# Mutating a nanobody against HisIE

The starting design is a nanobody modelled against the histidine biosynthesis bifunctional protein HisIE, or possibly one domain of it.

Target sequence: MVVPVVVQDMHTKEVLIVAYANEEALLETFKRGEAVFYSTSRNELWHKGATSGDILAVIEVRVNCEQNSLLYLVQPQGQGACHTKNSDGSYRSSCYYRSINSAGELRLVQ

Starting nanobody: QVQLVESGGGLVQAGGSLRLSCAASGRTFSIIYMGWFRQAPGKERESVAAINWDGGRTHYADSVKGRFTISRDNSKNTVYLQMNSLKPEDTAVYYCAALSVIFSGGRILHEYWGQGTQVTVSS

The predicted pose of the binder on its target:
Amino acid sequence: MVVPVVVQDMHTKEVLIVAYANEEALLETFKRGEAVFYSTSRNELWHKGATSGDILAVIEVRVNCEQNSLLYLVQPQGQGACHTKNSDGSYRSSCYYRSINSAGELRLVQ
Amino acid sequence: QVQLVESGGGLVQAGGSLRLSCAASGRTFSIIYMGWFRQAPGKERESVAAINWDGGRTHYADSVKGRFTISRDNSKNTVYLQMNSLKPEDTAVYYCAALSVIFSGGRILHEYWGQGTQVTVSS
Repeated sequence: MVVPVVVQDMHTKEVLIVAYANEEALLETFKRGEAVFYSTSRNELWHKGATSGDILAVIEVRVNCEQNSLLYLVQPQGQGACHTKNSDGSYRSSCYYRSINSAGELRLVQ
Repeated sequence: QVQLVESGGGLVQAGGSLRLSCAASGRTFSIIYMGWFRQAPGKERESVAAINWDGGRTHYADSVKGRFTISRDNSKNTVYLQMNSLKPEDTAVYYCAALSVIFSGGRILHEYWGQGTQVTVSS
């Protein structure tokens, strides 16, 4: 059983990524003070940034009113929350870097 | 899935000390916080002190800061409340509570409570 996790930058309030957590991932997040997710595609824990250094320090964990989703307020410790790159080679701060216009086209927002 | 048993309450004179204990059993690995609450007759239950999973972060109500100390012994799954310089206004039933990560009943978190232990401070 997994629940969605919205990840938001504590200072900018930018939504960075959405991921999933099971019990173990949430407990590990509390233990480390760093974001740990559950990868449903790999069926395993995913400690965000453990190899790359792009750790998300978790400042606060909130639950929604129905207690079926989570919000992690984070401070990114590395180059960004998203490992995709802008045209200048810099890492994107958020995985939500494209919008869908009324014609169904993807357009960069940052 | 978590059971809590308090002990250590009793009658004490003002200025005295008591140490409350709360032993946890069951799925203790799921506990992310434990704390103490109290309820005096005719009053609402209020938070007294809390301690996180690793024992490094504590929180206290203003009315008990400097007098009460919460601590944890992980080897015994037990949380303690050391109550010093007790005042008559500390008289209450003291409850231990735990907040656990348990994905059940469509919810992420569950609270567990002990039965309470009476603390009476005479003047």

Residues are numbered sequentially along each chain, without an antibody numbering scheme. All structures and binding outcomes here come from computational prediction, and none has been measured.

The nanobody sits against a target helix and the neighboring strands and loops. In CDR1, its R27 forms a salt bridge with target E23, and its I32 rests against target F30. CDR3 supplies the rest. Binder V101 lies along helix residues E23, L26 and L27, while binder F103 covers target M1, V3, N22, E23 and L26 and hydrogen-bonds to E23 through its backbone. Binder I108 nestles among target V3, Q67, N68, S69 and L70. Target Q67 also touches binder R107 and hydrogen-bonds with the backbone of binder I108 and L109.

Each round mutates the best design so far and is compared with it. Mutations are dropped unless described as carried forward.

## Round 1

The binder changes G to R at position 55, in CDR2, and R to K at position 107, in CDR3. G55 has no stable contact, and R107 leans on target Q67. The pair is predicted to be neutral. R55 hydrogen-bonds to the backbone of target R32, with no evident payoff, and K107 keeps the Q67 contact.

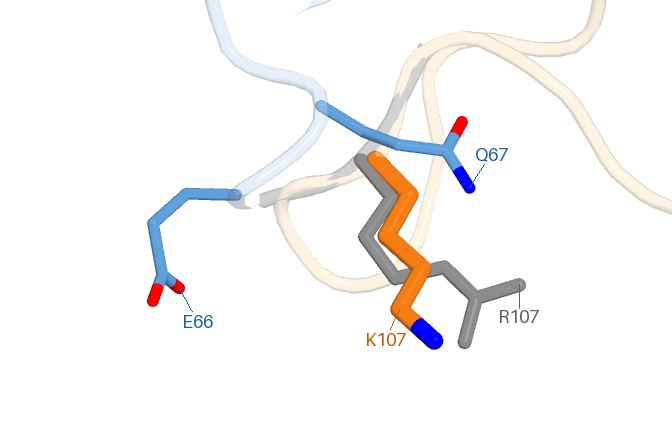
R to K at position 107 near target E66 and Q67, with the old side chain gray, the new one orange and target residues blue. In every panel, a dashed line is a polar contact in that particular model; a bond that most other predictions lack is treated as absent in the text.

## Round 2

R to Q at position 107 accompanies L to N at position 109. Both original residues meet target Q67, the leucine through its backbone. The combination is predicted to be strongly deleterious. No reliable binding pose emerges. Losing a positive charge or a hydrophobic side chain could be responsible.

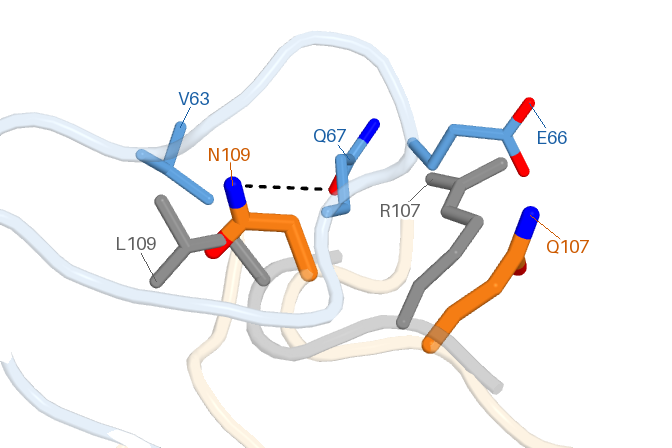
R to Q at position 107 and L to N at position 109, with target V63, E66 and Q67.

## Round 3

R to K at position 107 is made alone, replacing the arginine beside target Q67. The mutation is predicted to be tolerated, with essentially no change. Lysine makes the same contact, so another long, positive side chain apparently serves equally well.

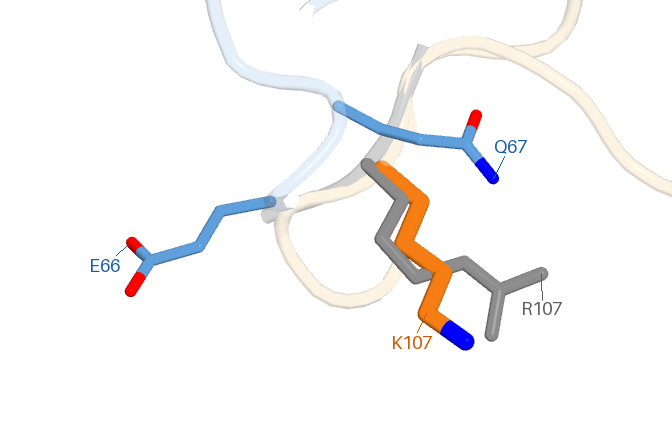
R to K at position 107 beside target E66 and Q67.

## Round 4

The mutation is L to Y at position 109, where leucine contributes a backbone hydrogen bond to target Q67. Predicted affinity decreases. Tyrosine keeps that bond and lies against target V63 and Q67, while binder I108 trades its backbone-to-backbone bond with Q67 for a different backbone hydrogen bond to that residue. The hydroxyl may be poorly suited to the nonpolar surface around V63.

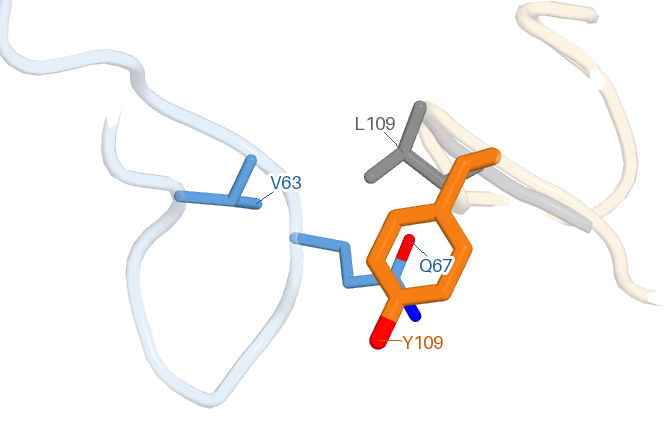
L to Y at position 109, with target V63 and Q67.

## Round 5

CDR2 takes D to A at position 54 and G to R at position 55. Neither original residue engages the target consistently. The pair is predicted to be beneficial and is carried forward. A54 settles against target K31, and R55 touches target G33 while hydrogen-bonding to the R32 backbone. Since R55 brought no gain in round 1, alanine may help the loop approach the end of the helix, although it is never tested alone.

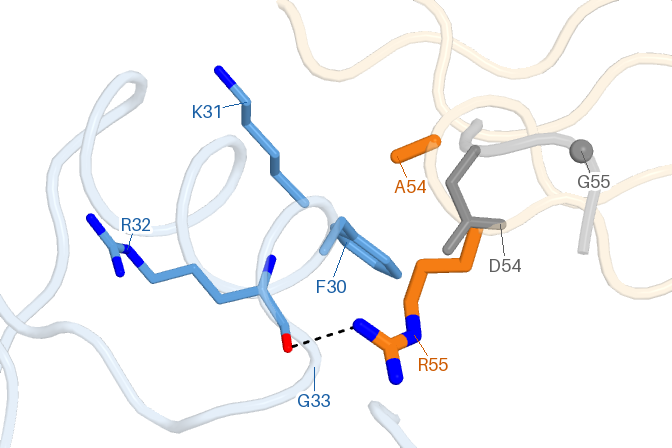
D to A at position 54 and G to R at position 55 near target F30, K31, R32 and G33, with the old binder overlaid on the new pose.

## Round 6

L to Q at position 109 alters a residue whose backbone bonds to target Q67. The calculation strongly disfavors it. The model cannot place this variant with confidence. As glutamine is the only change, the position probably needs a nonpolar side chain, which would also fit round 2.

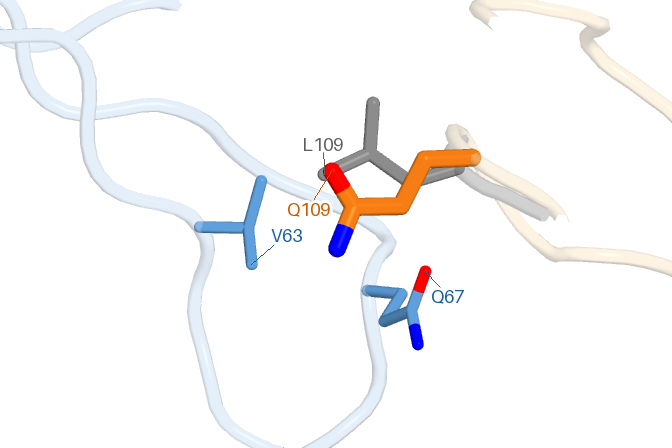
L to Q at position 109, with target V63 and Q67.

## Round 7

This round combines R to Y at position 55, I to P at position 108 and L to M at position 109. R55 meets target R32 and G33, I108 sits between target V3 and residues Q67 to L70, and L109 bonds to Q67. The variant is expected to be a much weaker binder. Its pose is uncertain. Proline lacks a backbone NH and could disrupt the pairing with Q67, but the other mutations may share the blame.

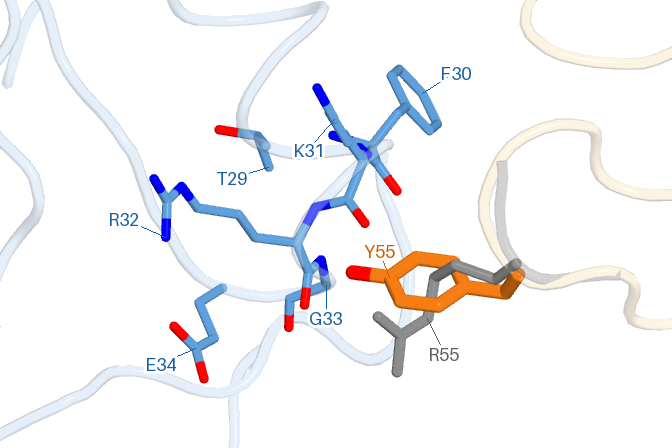
R to Y at position 55 near target T29 through E34, with the variant overlaid on the earlier design's pose.

## Round 8

In CDR1, I to N at position 32 replaces a side chain resting on target F30. Predicted affinity decreases sharply. No dependable pose is found. A polar amide is likely a poor cover for the phenyl ring.

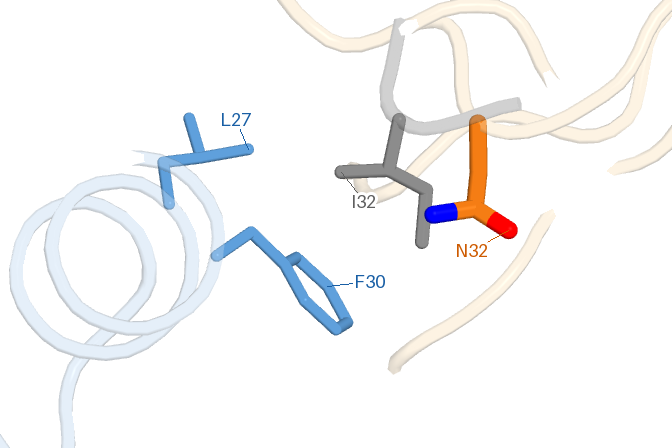
I to N at position 32, with target L27 and F30.

## Round 9

L to F at position 109 revisits the leucine that bonds to target Q67 through its backbone. The mutation is predicted to be advantageous and is carried forward. Phenylalanine keeps the bond and reaches target L26, F30, V63 and L70, a hydrophobic pocket between helix and strands. Filling it seems to outweigh what binder I108 loses: its contact with target S69 and its backbone-to-backbone bond with Q67. The contrast with round 4 suggests that the pocket suits a ring without a hydroxyl.

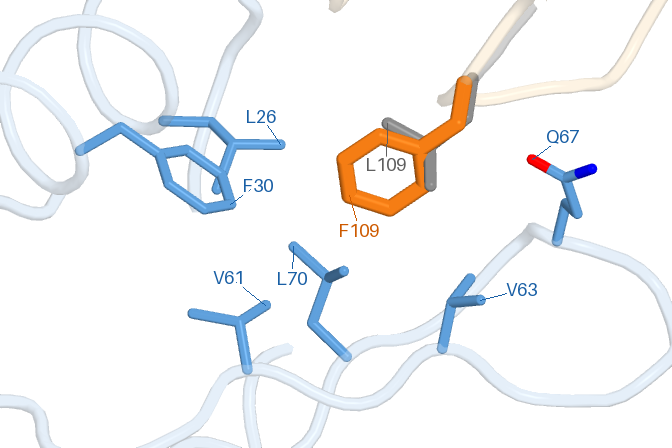
L to F at position 109 among target L26, F30, V61, V63, Q67 and L70.

## Round 10

CDR3 receives F to L at position 103, G to V at position 106 and R to Y at position 107. F103 spans target M1, V3, N22, E23 and L26, G106 grazes target E66 and Q67, and R107 touches Q67. The set is predicted to be very damaging. V106 and Y107 retain their predecessors' contacts, but L103 misses V3, and binder F109 loses target L26. Looser hydrophobic packing is a plausible cause, though no mutation is isolated.

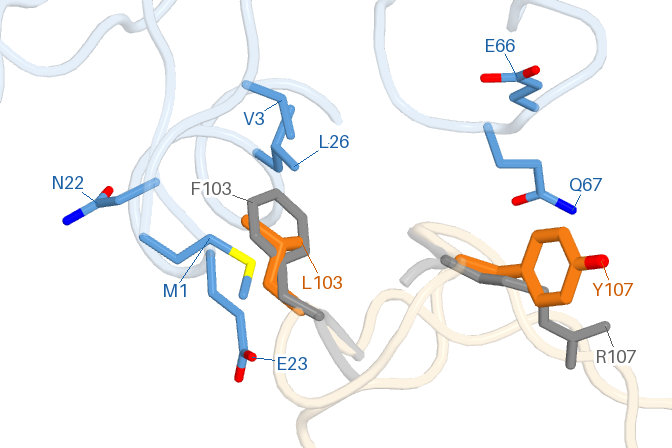
F to L at position 103 and R to Y at position 107, with target M1, V3, N22, E23, L26, E66 and Q67.

## Round 11

The mutations are R to Y at position 27, I to L at position 102 and F to Q at position 103. R27 pairs with target E23, I102 brushes it, and F103 covers the surface from target M1 to L26. A large decrease in affinity is predicted. L102 still skims E23, but the salt bridge disappears and Q103 retains only M1 and E23. Binder V101 and F109 lose target F30 and L26, respectively. Gains elsewhere, including binder Y33 against F30, apparently cannot compensate.

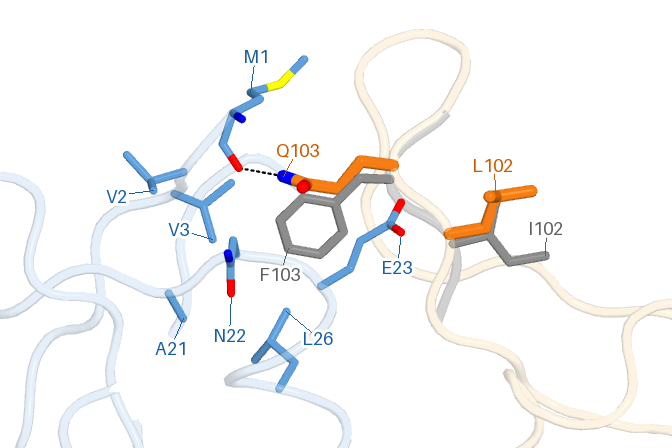
F to Q at position 103 and I to L at position 102, with target M1 through V3, A21 through E23, and L26.

## Round 12

R to Q at position 107 joins F to V at position 109, changing a neighbor of target Q67 and the ring in the hydrophobic pocket. The calculation disfavors the pair. Q107 still touches Q67, whereas V109 keeps only its backbone bond. Valine is probably too short for the pocket, though the lost charge may also matter.

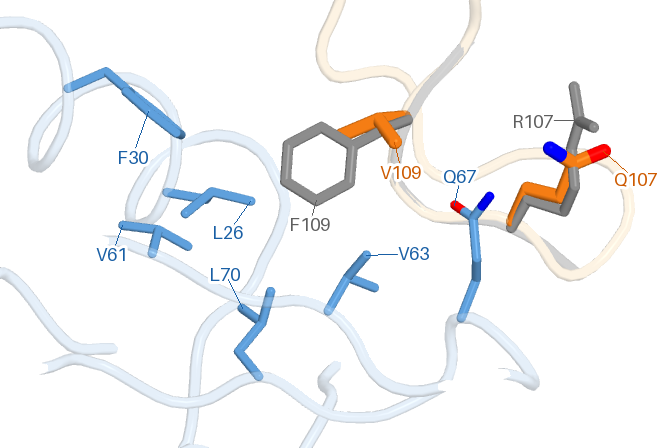
F to V at position 109 and R to Q at position 107, with target L26, F30, V61, V63, Q67 and L70.

## Round 13

F to Y at position 103, G to S at position 106 and R to V at position 107 are made together. F103 lies against the target's N-terminus and helix, while G106 and R107 border target Q67. The result is predicted to be severely deleterious. Without a trustworthy pose, contacts cannot show whether the added hydroxyl, a stiffer loop or the missing charge is responsible.

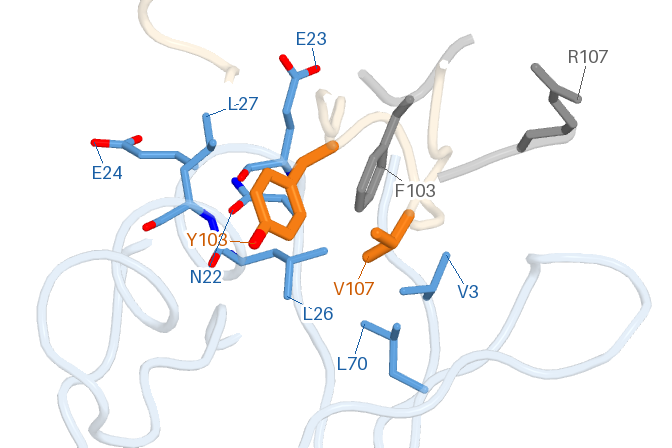
F to Y at position 103 and R to V at position 107 near target V3, N22 through E24, L26, L27 and L70, with the variant overlaid on the earlier design's pose.

## Round 14

I to L at position 32 comes with F to L at position 109. Both original residues touch target F30, and F109 also meets L26, V63 and L70. This variant is expected to bind far more weakly. L32 stays on F30, but L109 vacates the pocket, binder V101 loses F30, and binder F103 loses L26. Although binder I108 recovers its starting contacts, the hydrophobic center appears to loosen.

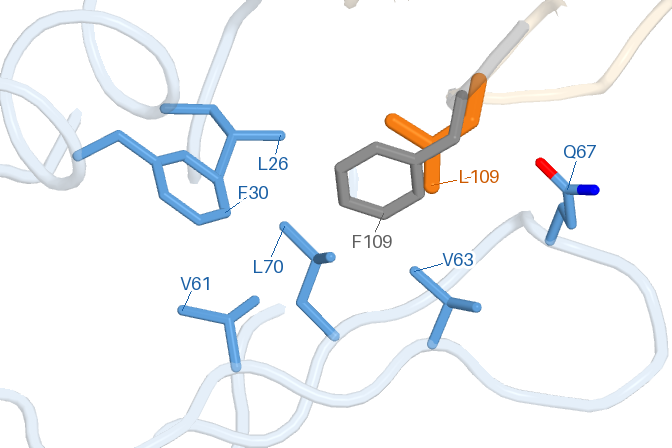
F to L at position 109, with target L26, F30, V61, V63, Q67 and L70.

## Round 15

The binder takes V to R at position 101, R to G at position 107 and F to W at position 109. V101 lies on target L26, L27 and F30, R107 on Q67, and F109 in the pocket. The combination is predicted to be highly damaging. The model settles on no convincing pose. A charge on the nonpolar helix face is one suspect, alongside a bulkier ring and a more flexible loop.

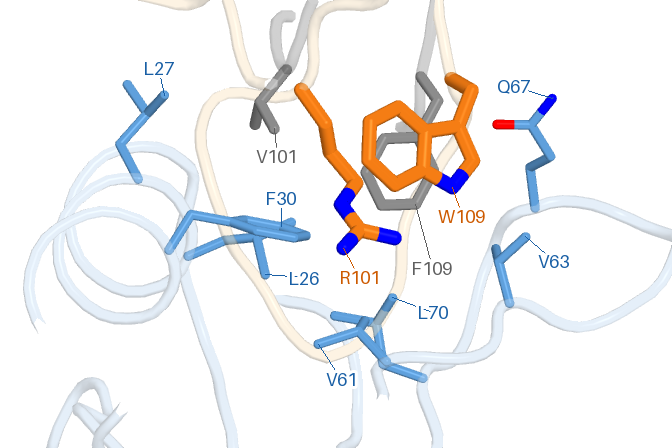
F to W at position 109 and V to R at position 101 near target L26, L27, F30, V61, V63, Q67 and L70, with the variant overlaid on the earlier design's pose.

## Round 16

I to V at position 32 is paired with F to W at position 109, changing the residues on target F30 and in the adjoining pocket. Predicted affinity decreases greatly. V32 maintains its contact. W109 retains F30 and the Q67 bond but misses target L26, V63 and L70, suggesting that the indole is too large to enter.

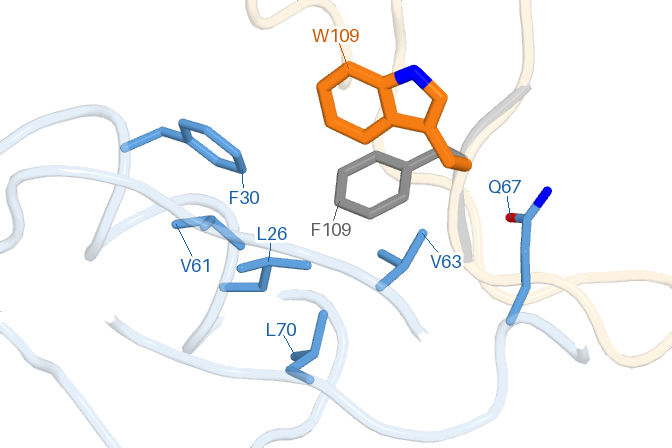
F to W at position 109, with target L26, F30, V61, V63, Q67 and L70.

## Round 17

The mutations are A to E at position 54, R to N at position 55 and F to L at position 109. A54 touches target K31, R55 bonds to the target's R32 backbone, and F109 occupies the pocket. The set is strongly disfavored by the calculation. E54 still meets K31, but N55 makes no lasting contact, and L109 reaches only V63 within the pocket. Binder F29 gains target L27 and binder I108 regains S69, yet undoing both earlier gains probably costs more.

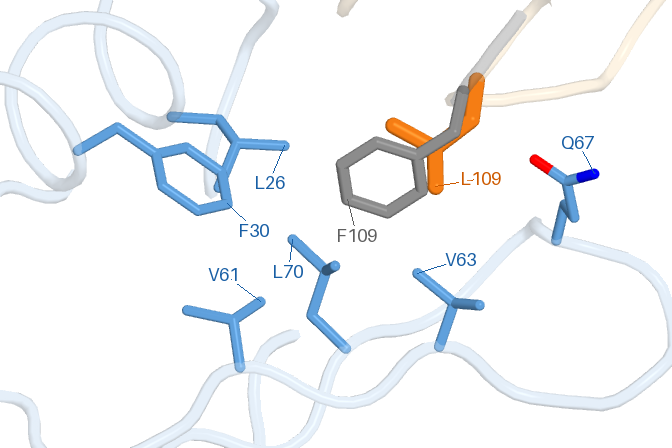
F to L at position 109 beside target L26, F30, V61, V63, Q67 and L70.

## Round 18

This variant carries I to V at position 32, N to Q at position 52 and R to K at position 107. I32 touches target F30, N52 in CDR2 has no regular partner, and R107 touches target Q67. It is expected to be a stronger binder, and all three mutations are carried forward. V32 and K107 preserve those contacts, Q52 gains none, and binder Y33 now meets F30. The smaller valine might make room for that ring, but no single mutation can be credited. The result also points to tryptophan as the likelier problem in round 16.

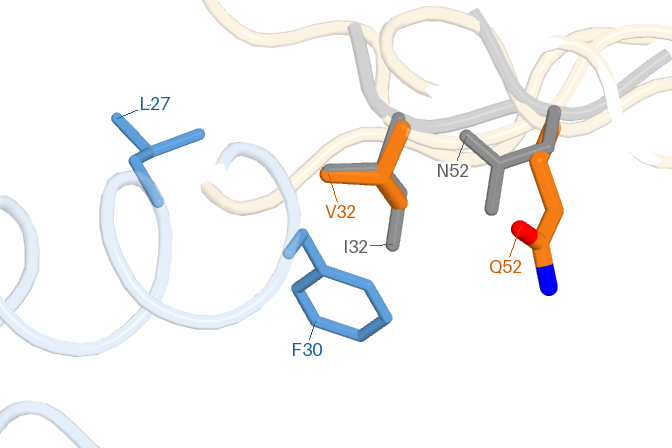
I to V at position 32 and N to Q at position 52, with target L27 and F30.

## Round 19

G to A at position 106 accompanies I to F at position 108. G106 skims target E66 and Q67, while I108 contacts target V3, Q67, N68 and L70. The pair is predicted to be strongly deleterious. A106 remains peripheral, and F108 keeps the old contacts while adding target M1 and V63. These contacts do not explain the loss, though crowding or strain in the loop is possible.

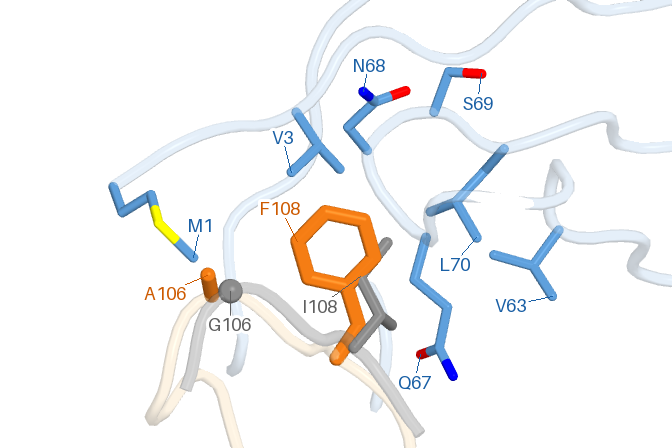
I to F at position 108 and G to A at position 106, with target M1, V3, V63 and Q67 through L70.

## The resulting design

The best design overall comes from round 18. It differs from the start by V32, Q52, A54, R55, K107 and F109, has a confidently modelled interface, and is expected to be a much stronger binder.

Final nanobody: QVQLVESGGGLVQAGGSLRLSCAASGRTFSIVYMGWFRQAPGKERESVAAIQWARGRTHYADSVKGRFTISRDNSKNTVYLQMNSLKPEDTAVYYCAALSVIFSGGKIFHEYWGQGTQVTVSS

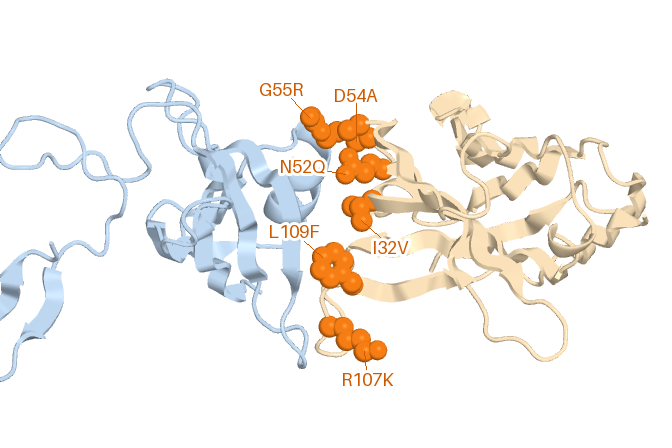
The whole final complex, with the target pale blue, the binder pale orange and side chains that differ from the start as orange spheres.

## What the predictions favor

The predictions favor nonpolar coverage of target L26, L27, F30, V63 and L70. Phenylalanine at binder position 109 suits the pocket best of the residues tried. Binder V101 lines the helix, and a branched hydrophobic residue at position 32 covers target F30 alongside binder Y33. Binder F103 and I108 extend the packing to target V3. Every variant changing 101, 103, 108 or the glycine at 106 fares much worse, though always with other mutations present.

At the edges, the favored design keeps backbone hydrogen bonds to target Q67 and E23, and binder R27 paired with E23. Arginine or lysine serves at binder position 107, and binder A54 with R55 engages target K31 to G33. The clearest things to avoid are polar side chains at binder positions 32 and 109, and probably anything at 109 that underfills or overfills the pocket.